Designing a nanobody against a bacterial UxaA family hydrolase

The target is a bacterial UxaA family hydrolase, or possibly one domain of it: MNDLITSKNNSLGSGYLRADGRKGIRNIVLIVYLVECARHVAQKIALQFDEQQVQMIGFSGCYPNSYAERMMHSLCTQPNVGAVLLVSLGCESFNGSSLLKHVEASNRPVKLVGIQQTGGTKMAIEEGKQFITFALAQLDQVP

The starting nanobody, numbered sequentially rather than by an antibody scheme, is: QVQLQESGGGLVQPGGSLRLSCAASGTISNRRSYGWYRQAPGKERELVASIYPGDYTNYAESVEGRFTISRDNVKNTLYLQMNSLKPEDTAMYYCRDQNSESWGQGTQVTVSS

Predicted complex (target, then binder):
């Protein structure tokens, strides 16, 4: 079973999560920050939930390279990923809509929360928290 | 990509009811979430209600038990049924595809005796 153990160290170019021993959970929810400036919102959302069920990954900087983007598409559709929350600032050039559509096509819940589009970090955190709560409830309904 | 237009606002007395409608120009996705938001004068916009795939819903604490979000995928319309309205519910109300970058014009709800 492929747990998402995305270390701070590599495979997403400069967009990565720290490795912290989160293993053994068959279905997880990913929080993906699409630009470094959105990381703090993604982190505040993630901290509300159990690390073994909710994991955070993302891109460093404002413009991830194409290899990091392709890797992110693959990570978001891994079998262990039950749902995806994308967190964007709203003015970055990364095509969050393309990633959103890719995850939708895989028949798993996905939401894109834009910090600017929702009206600020407080709203983005609240929308994100509500989505993760919904996503975890969907995982818990699997017998 | 889907354009949403709010309607159904108006003036109502405390304790009254209104149903807001949100007409979509295209197909409402069963895999996305949608929400109703409100903004009172001089205040930040706030999330009032969300609806997720499978009609899972969430509400702000201030409206829990009084407001109901729903959708009709045949009519491509979202609704917000607002009951037991209070003066503090006075605001401009907006519906939104929560994966969208845009906001509509909104519909004004005024609760006044």
């Amino acid at each position: 079973m492929n747990d998402l153990i995305t270390s701070k160290n590599n495979s997403l170019g400069s967009g990565y999560l720290r490795a912290d021993g989160r293993k053994g959970i068959r279905n997880i929810v990913l929080i993906v920050y699409l630009v470094e400036c959105a990381r703090h919102v993604a982190q505040k959302i993630a901290l509300q939930f159990d690390e073994q069920q909710v994991q955070m990954i993302g891109f460093s900087g404002c413009y991830p390279n194409s290899y990091a983007e392709r890797m992110m598409h693959s990570l978001c559709t891994q079998p262990n990923v039950g749902a995806v929350l994308l967190v964007s600032l709203g003015c970055e050039s990364f095509n969050g809509s393309s990633l959103l559509k890719h995850v939708e096509a895989s028949n798993r819940p996905v939401k894109l929360v834009g910090i600017q589009q929702t009206g600020g970090t407080k709203m983005a955190i609240e929308e994100g928290k509500q989505f993760i709560t919904f996503a975890l409830a969907q995982l818990d309904q699997v017998p | 990509q889907v354009q949403l237009q709010e309607s159904g606002g108006g003036l109502v007395q405390p304790g009254g009811s209104l149903r807001l409608s949100c007409a979509a120009s295209g197909t409402i996705s069963n895999r996305r979430s949608y929400g109703w938001y409100r903004q009172a004068p001089g205040k930040e916009r706030e999330l009032v209600a969300s609806i997720y795939p499978g009609d899972y819903t969430n509400y702000a604490e201030s409206v829990e038990g009084r407001f109901t979000i729903s959708r009709d995928n045949v009519k491509n319309t979202l609704y917000l049924q607002m009951n037991s309205l209070k003066p503090e519910d006075t605001a401009m109300y907006y519906c939104r595809d929560q994966n969208s970058e845009s906001w509509g014009q909104g519909t004004q709800v005024t609760v006044s005796s």

All structures and binding outcomes here are computational predictions, and none has been measured.

The binder's Ser50, in CDR2, hydrogen-bonds to the target's Gln130. Does alanine in place of Ser50 make a stronger or weaker predicted binder? Neither; it is about equivalent, so the starting design remains the parent for further substitutions. Alanine only grazes Gln130. Elsewhere, the binder's Leu47 gains contact with the target's Met123, and its Tyr52 loses a hydrogen bond. The serine hydroxyl appears dispensable.

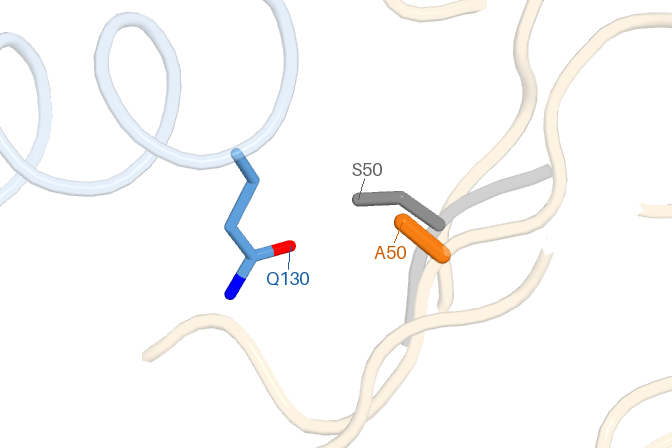
Alanine (orange) in place of Ser50 (gray), with the target's Gln130 (blue). Here and below, any dashes link polar atoms that lie close in one sampled model; a bond that most other predictions lack is treated as absent in the text.

Tyr56, in the same loop, rests against the target's Phe134 and Ala137. Is leucine in place of Tyr56 expected to enhance or reduce affinity? To reduce it greatly, and tyrosine stays. The design has no reliably predicted placement, but a broad aromatic ring probably covers this nonpolar patch better than a smaller, branched side chain.

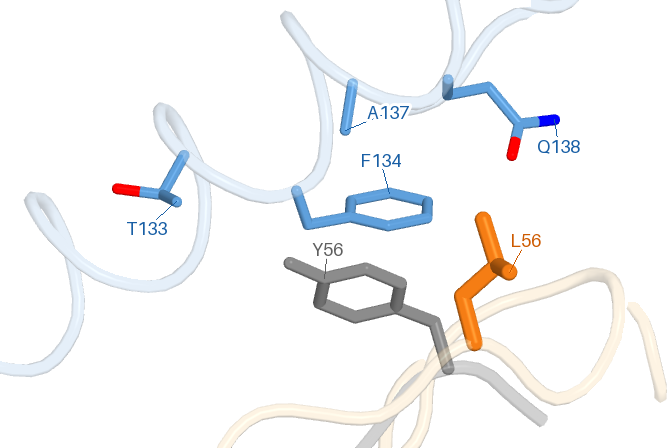
Leucine in place of Tyr56, with the target's Thr133, Phe134, Ala137 and Gln138.

In CDR3, Arg96 forms a salt bridge with the target's Glu127. Is predicted binding lower or higher with glutamine in place of Arg96? Much lower, so the parent stands. No convincing complex emerges. Glutamine can hydrogen-bond but is shorter and neutral, which suggests that arginine's charge and reach matter.

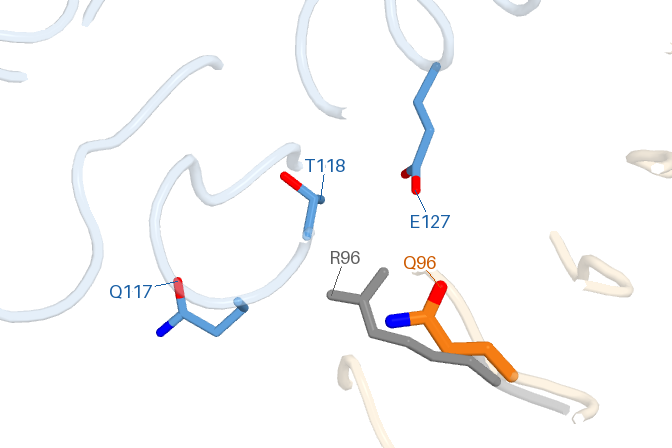
Glutamine in place of Arg96, with the target's Gln117, Thr118 and Glu127.

The binder's Gln98 lies against the target's Lys111 and hydrogen-bonds to it. With leucine in place of Gln98, is the modelled binder stronger or weaker than the parent? Far weaker, and the substitution is dropped. Its position on the target is uncertain. Leucine's side chain cannot accept a hydrogen bond, so it may leave the lysine without a polar partner.

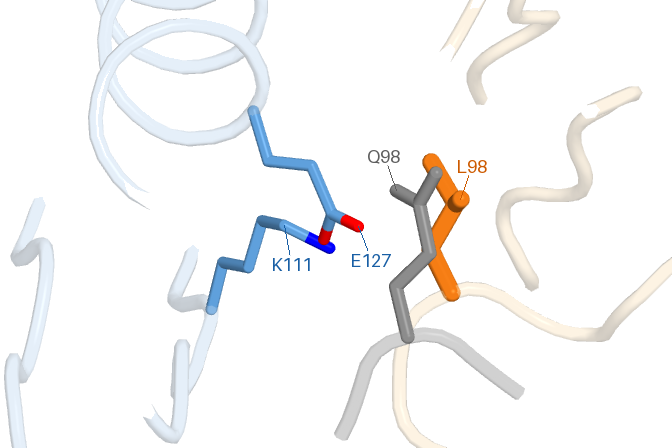
Leucine in place of Gln98, with the target's Lys111 and Glu127.

Next along CDR3, Asn99 hydrogen-bonds to the backbone of the target's Leu112. Should we expect aspartate in place of Asn99 to enhance or reduce affinity? The prediction is a reduction, so asparagine is kept. Aspartate makes no consistent contact with the target. Although similar in shape, it cannot donate a hydrogen bond, and its negative charge may be unwelcome here.

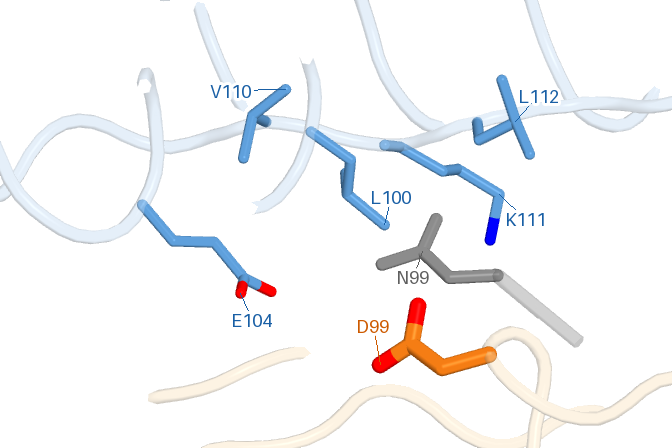
Aspartate in place of Asn99, with the target's Leu100, Glu104, Val110, Lys111 and Leu112.

Tyr52, in CDR2, nestles among the target's Gln130, Phe131 and Phe134 and hydrogen-bonds to the Phe131 backbone. Is computed binding lower or higher with phenylalanine in place of Tyr52? Higher, and this design becomes the parent. The ring keeps the same neighbors without the hydrogen bond, and the binder's Asn99 also loses its bond to the target, so neither bond seems essential. Perhaps burying a hydroxyl among aromatic rings costs more than its hydrogen bond repays.

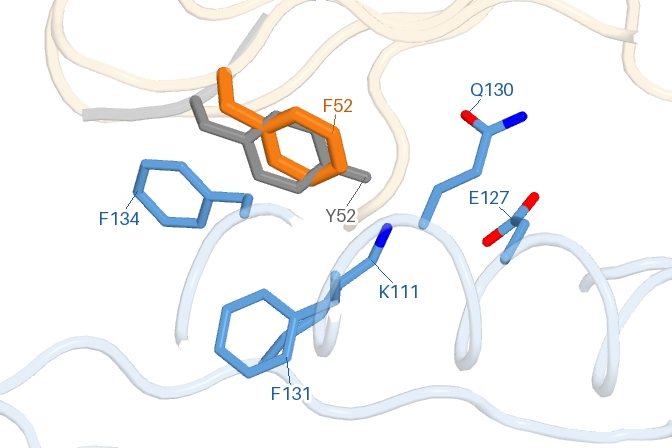
Phenylalanine in place of Tyr52, with the target's Lys111, Glu127, Gln130, Phe131 and Phe134.

The new parent still pairs its Arg96 with the target's Glu127. Does tyrosine in place of Arg96 give a stronger or weaker predicted binder? A far weaker one, so arginine remains. The design finds no dependable docking position. As with glutamine, the likely problem is that a neutral side chain cannot replace the salt bridge.

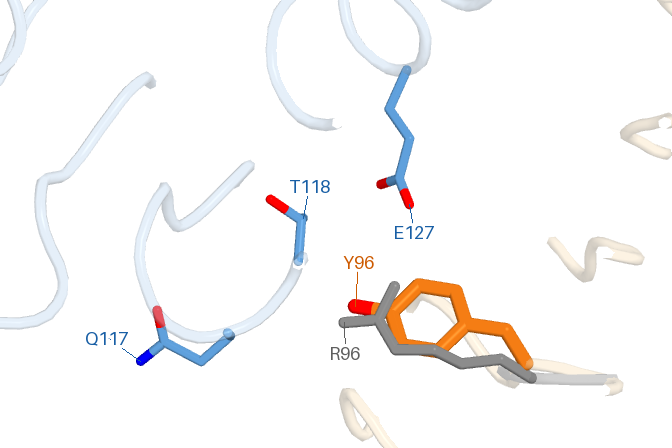
Tyrosine in place of Arg96, laid onto the parent's pose, with the target's Gln117, Thr118 and Glu127.

Asn58, in CDR2, leans on the target's Gln130. Is valine in place of Asn58 expected to be affinity-enhancing or affinity-reducing? Enhancing, and valine joins Phe52 in the parent. It keeps the Gln130 contact and also reaches the target's Thr133. A compact hydrophobic side chain plausibly fits well against the carbon atoms of these helix residues.

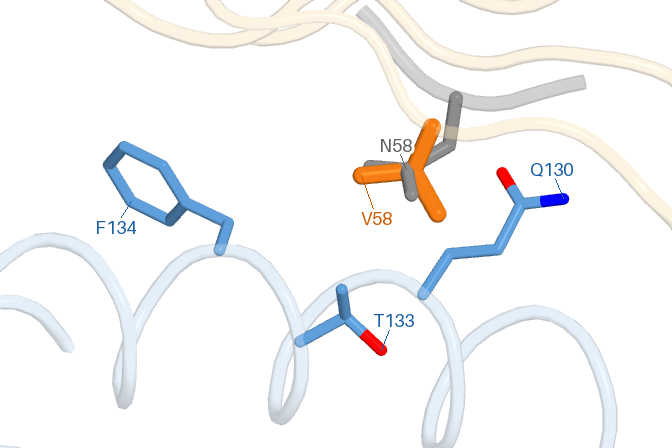
Valine in place of Asn58, with the target's Gln130, Thr133 and Phe134.

This parent's Gln98 retains its hydrogen bond to the target's Lys111. Does predicted binding fall or rise with arginine in place of Gln98? It falls sharply, and glutamine stays. The binder shifts, and arginine forms a salt bridge with the target's Glu127 and a hydrogen bond to that residue's backbone. Its own backbone bonds to Lys111, but the two positive charges sit close together. That repulsion and the shift probably outweigh the new bonds.

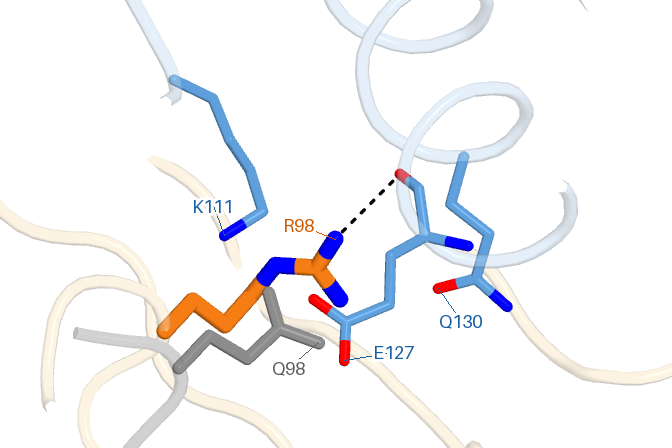
Arginine in place of Gln98, with the target's Lys111, Glu127 and Gln130.

The binder's Ser50 now hydrogen-bonds to the target's Gln130 through both backbone and side chain. Which better describes the design with glycine in place of Ser50, a stronger predicted binder or a weaker one? A much weaker one, leaving the parent unchanged. The nanobody sits differently on the target, with glycine just brushing Phe134. Since alanine is tolerated in the starting design, the cause may be added flexibility or the loss of the whole side chain.

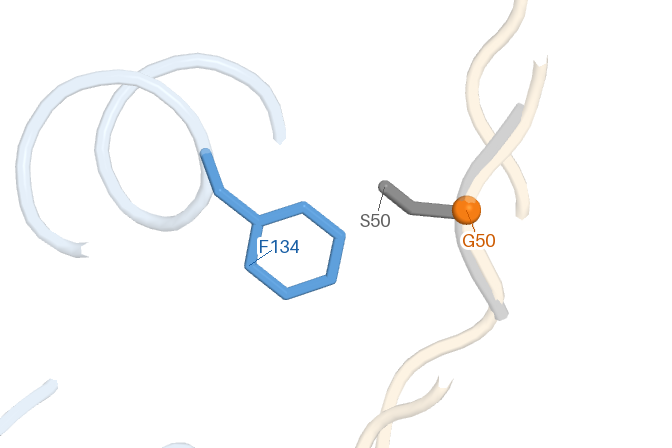
Glycine in place of Ser50, with the parent laid onto the new pose and the target's Phe134 shown.

The binder's Phe52 contacts the target's Gln130, Phe131 and Phe134. Is leucine in place of Phe52 expected to enhance affinity or reduce it? To reduce it, so phenylalanine is retained. Leucine touches both target rings but misses Gln130. Elsewhere in the binder, Ser50 loses its backbone bond to Gln130 and Val58 its contact with Thr133, although Gln98 gains packing against the target's Lys111 and Trp103 bonds to the target backbone at Gln117. Hydrophobicity alone seems unable to match a flat ring's fit.

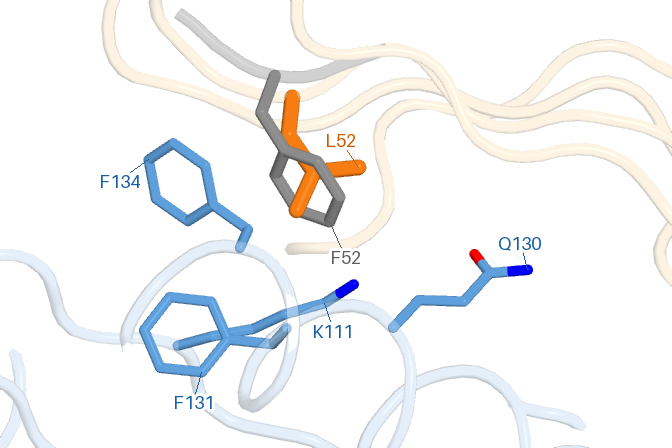
Leucine in place of Phe52, with the target's Lys111, Gln130, Phe131 and Phe134.

With tyrosine in place of Ser50, which hydrogen-bonds to the target's Gln130, is modelled binding lower or higher? Far lower, and serine stays. The predicted complex is too uncertain to read contacts from. Most likely, a position so close to the target's helix has no room for a bulky ring.

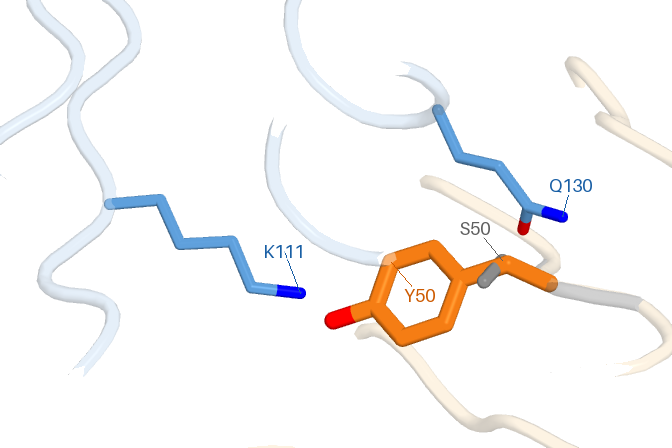
Tyrosine in place of Ser50, laid onto the parent's pose, with the target's Lys111 and Gln130.

Histidine in place of Phe52 changes the ring that meets the target's Gln130, Phe131 and Phe134. Is the predicted binder stronger or weaker? Weaker by a wide margin, so the parent carries on. Histidine keeps only the Phe134 contact. Being smaller and more polar, it probably suits this hydrophobic site poorly, which would also explain why leucine loses less.

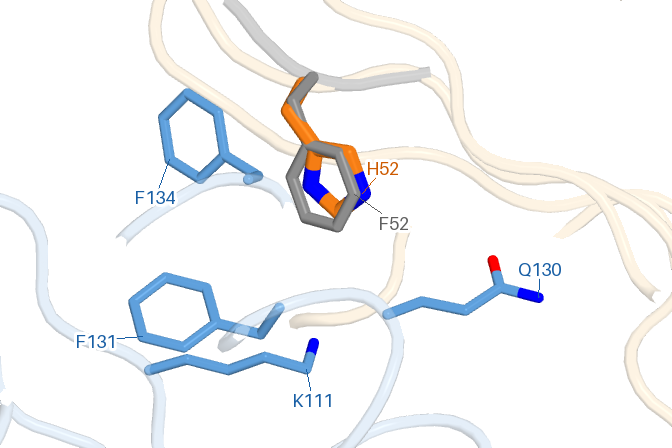
Histidine in place of Phe52, with the target's Lys111, Gln130, Phe131 and Phe134.

The binder's Val58 sits against the target's Gln130 and Thr133. Is the expected effect of threonine in place of Val58 to enhance or reduce affinity? To reduce it, and valine is kept. Threonine preserves both contacts and even adds a hydrogen bond to Gln130. With shape nearly unchanged, the likely cost is stripping water from a polar group, consistent with valine also beating asparagine.

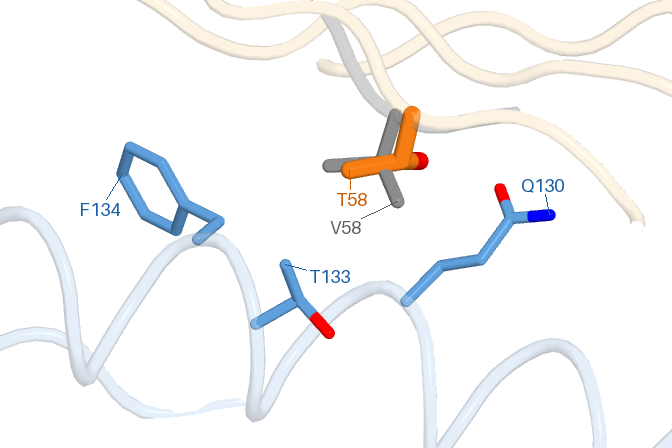
Threonine in place of Val58, with the target's Gln130, Thr133 and Phe134.

Arg32, in CDR1, has no persistent contact with the target. Is predicted binding lower or higher with asparagine in place of Arg32? Higher, and the substitution is carried forward. Asparagine makes no lasting contact either, so the contacts do not explain the gain.

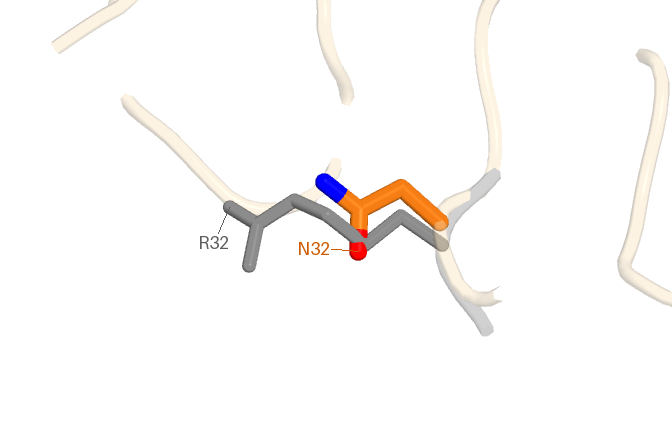
Asparagine in place of Arg32, with no target residue near enough to show.

The best design combines Asn32, Phe52 and Val58. It is predicted to bind far better than the starting nanobody, with a confidently modelled interface: QVQLQESGGGLVQPGGSLRLSCAASGTISNRNSYGWYRQAPGKERELVASIFPGDYTVYAESVEGRFTISRDNVKNTLYLQMNSLKPEDTAMYYCRDQNSESWGQGTQVTVSS

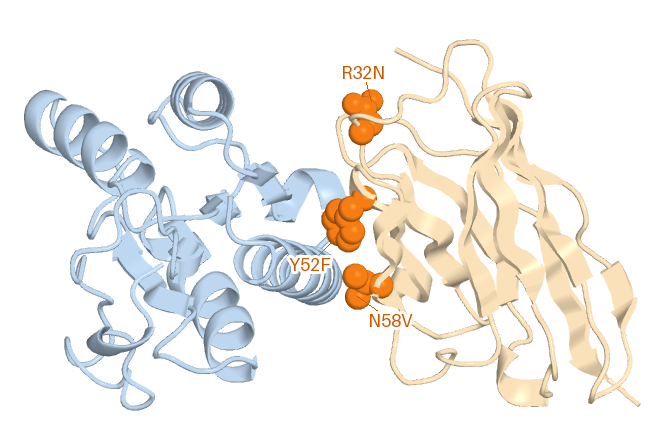
The final complex, with the target pale blue, the binder pale orange and the substituted Asn32, Phe52 and Val58 side chains as orange spheres.

The predictions favor a binder that covers the target's helical surface from Gln130 to Ala137 with largely hydrophobic CDR2 side chains: phenylalanine at 52, tyrosine at 56 and valine at 58. Binder position 50 does best with something small, serine or possibly alanine. In CDR3, they favor arginine at 96 for the target's Glu127 and neutral, polar glutamine at 98 for its Lys111. Asparagine is preferred at 32, for unclear reasons. The binder's Glu101 and framework residues Tyr37, Arg45 and Leu47 also touch the target, but their preferences are untested.

The predictions argue against glycine or bulk at 50, more polar residues at 52 or 58, leucine for either aromatic ring, a neutral residue at 96, a hydrophobic or positive one at 98, and aspartate at 99. Along this helix, a close nonpolar fit appears to be worth more than an extra hydrogen bond.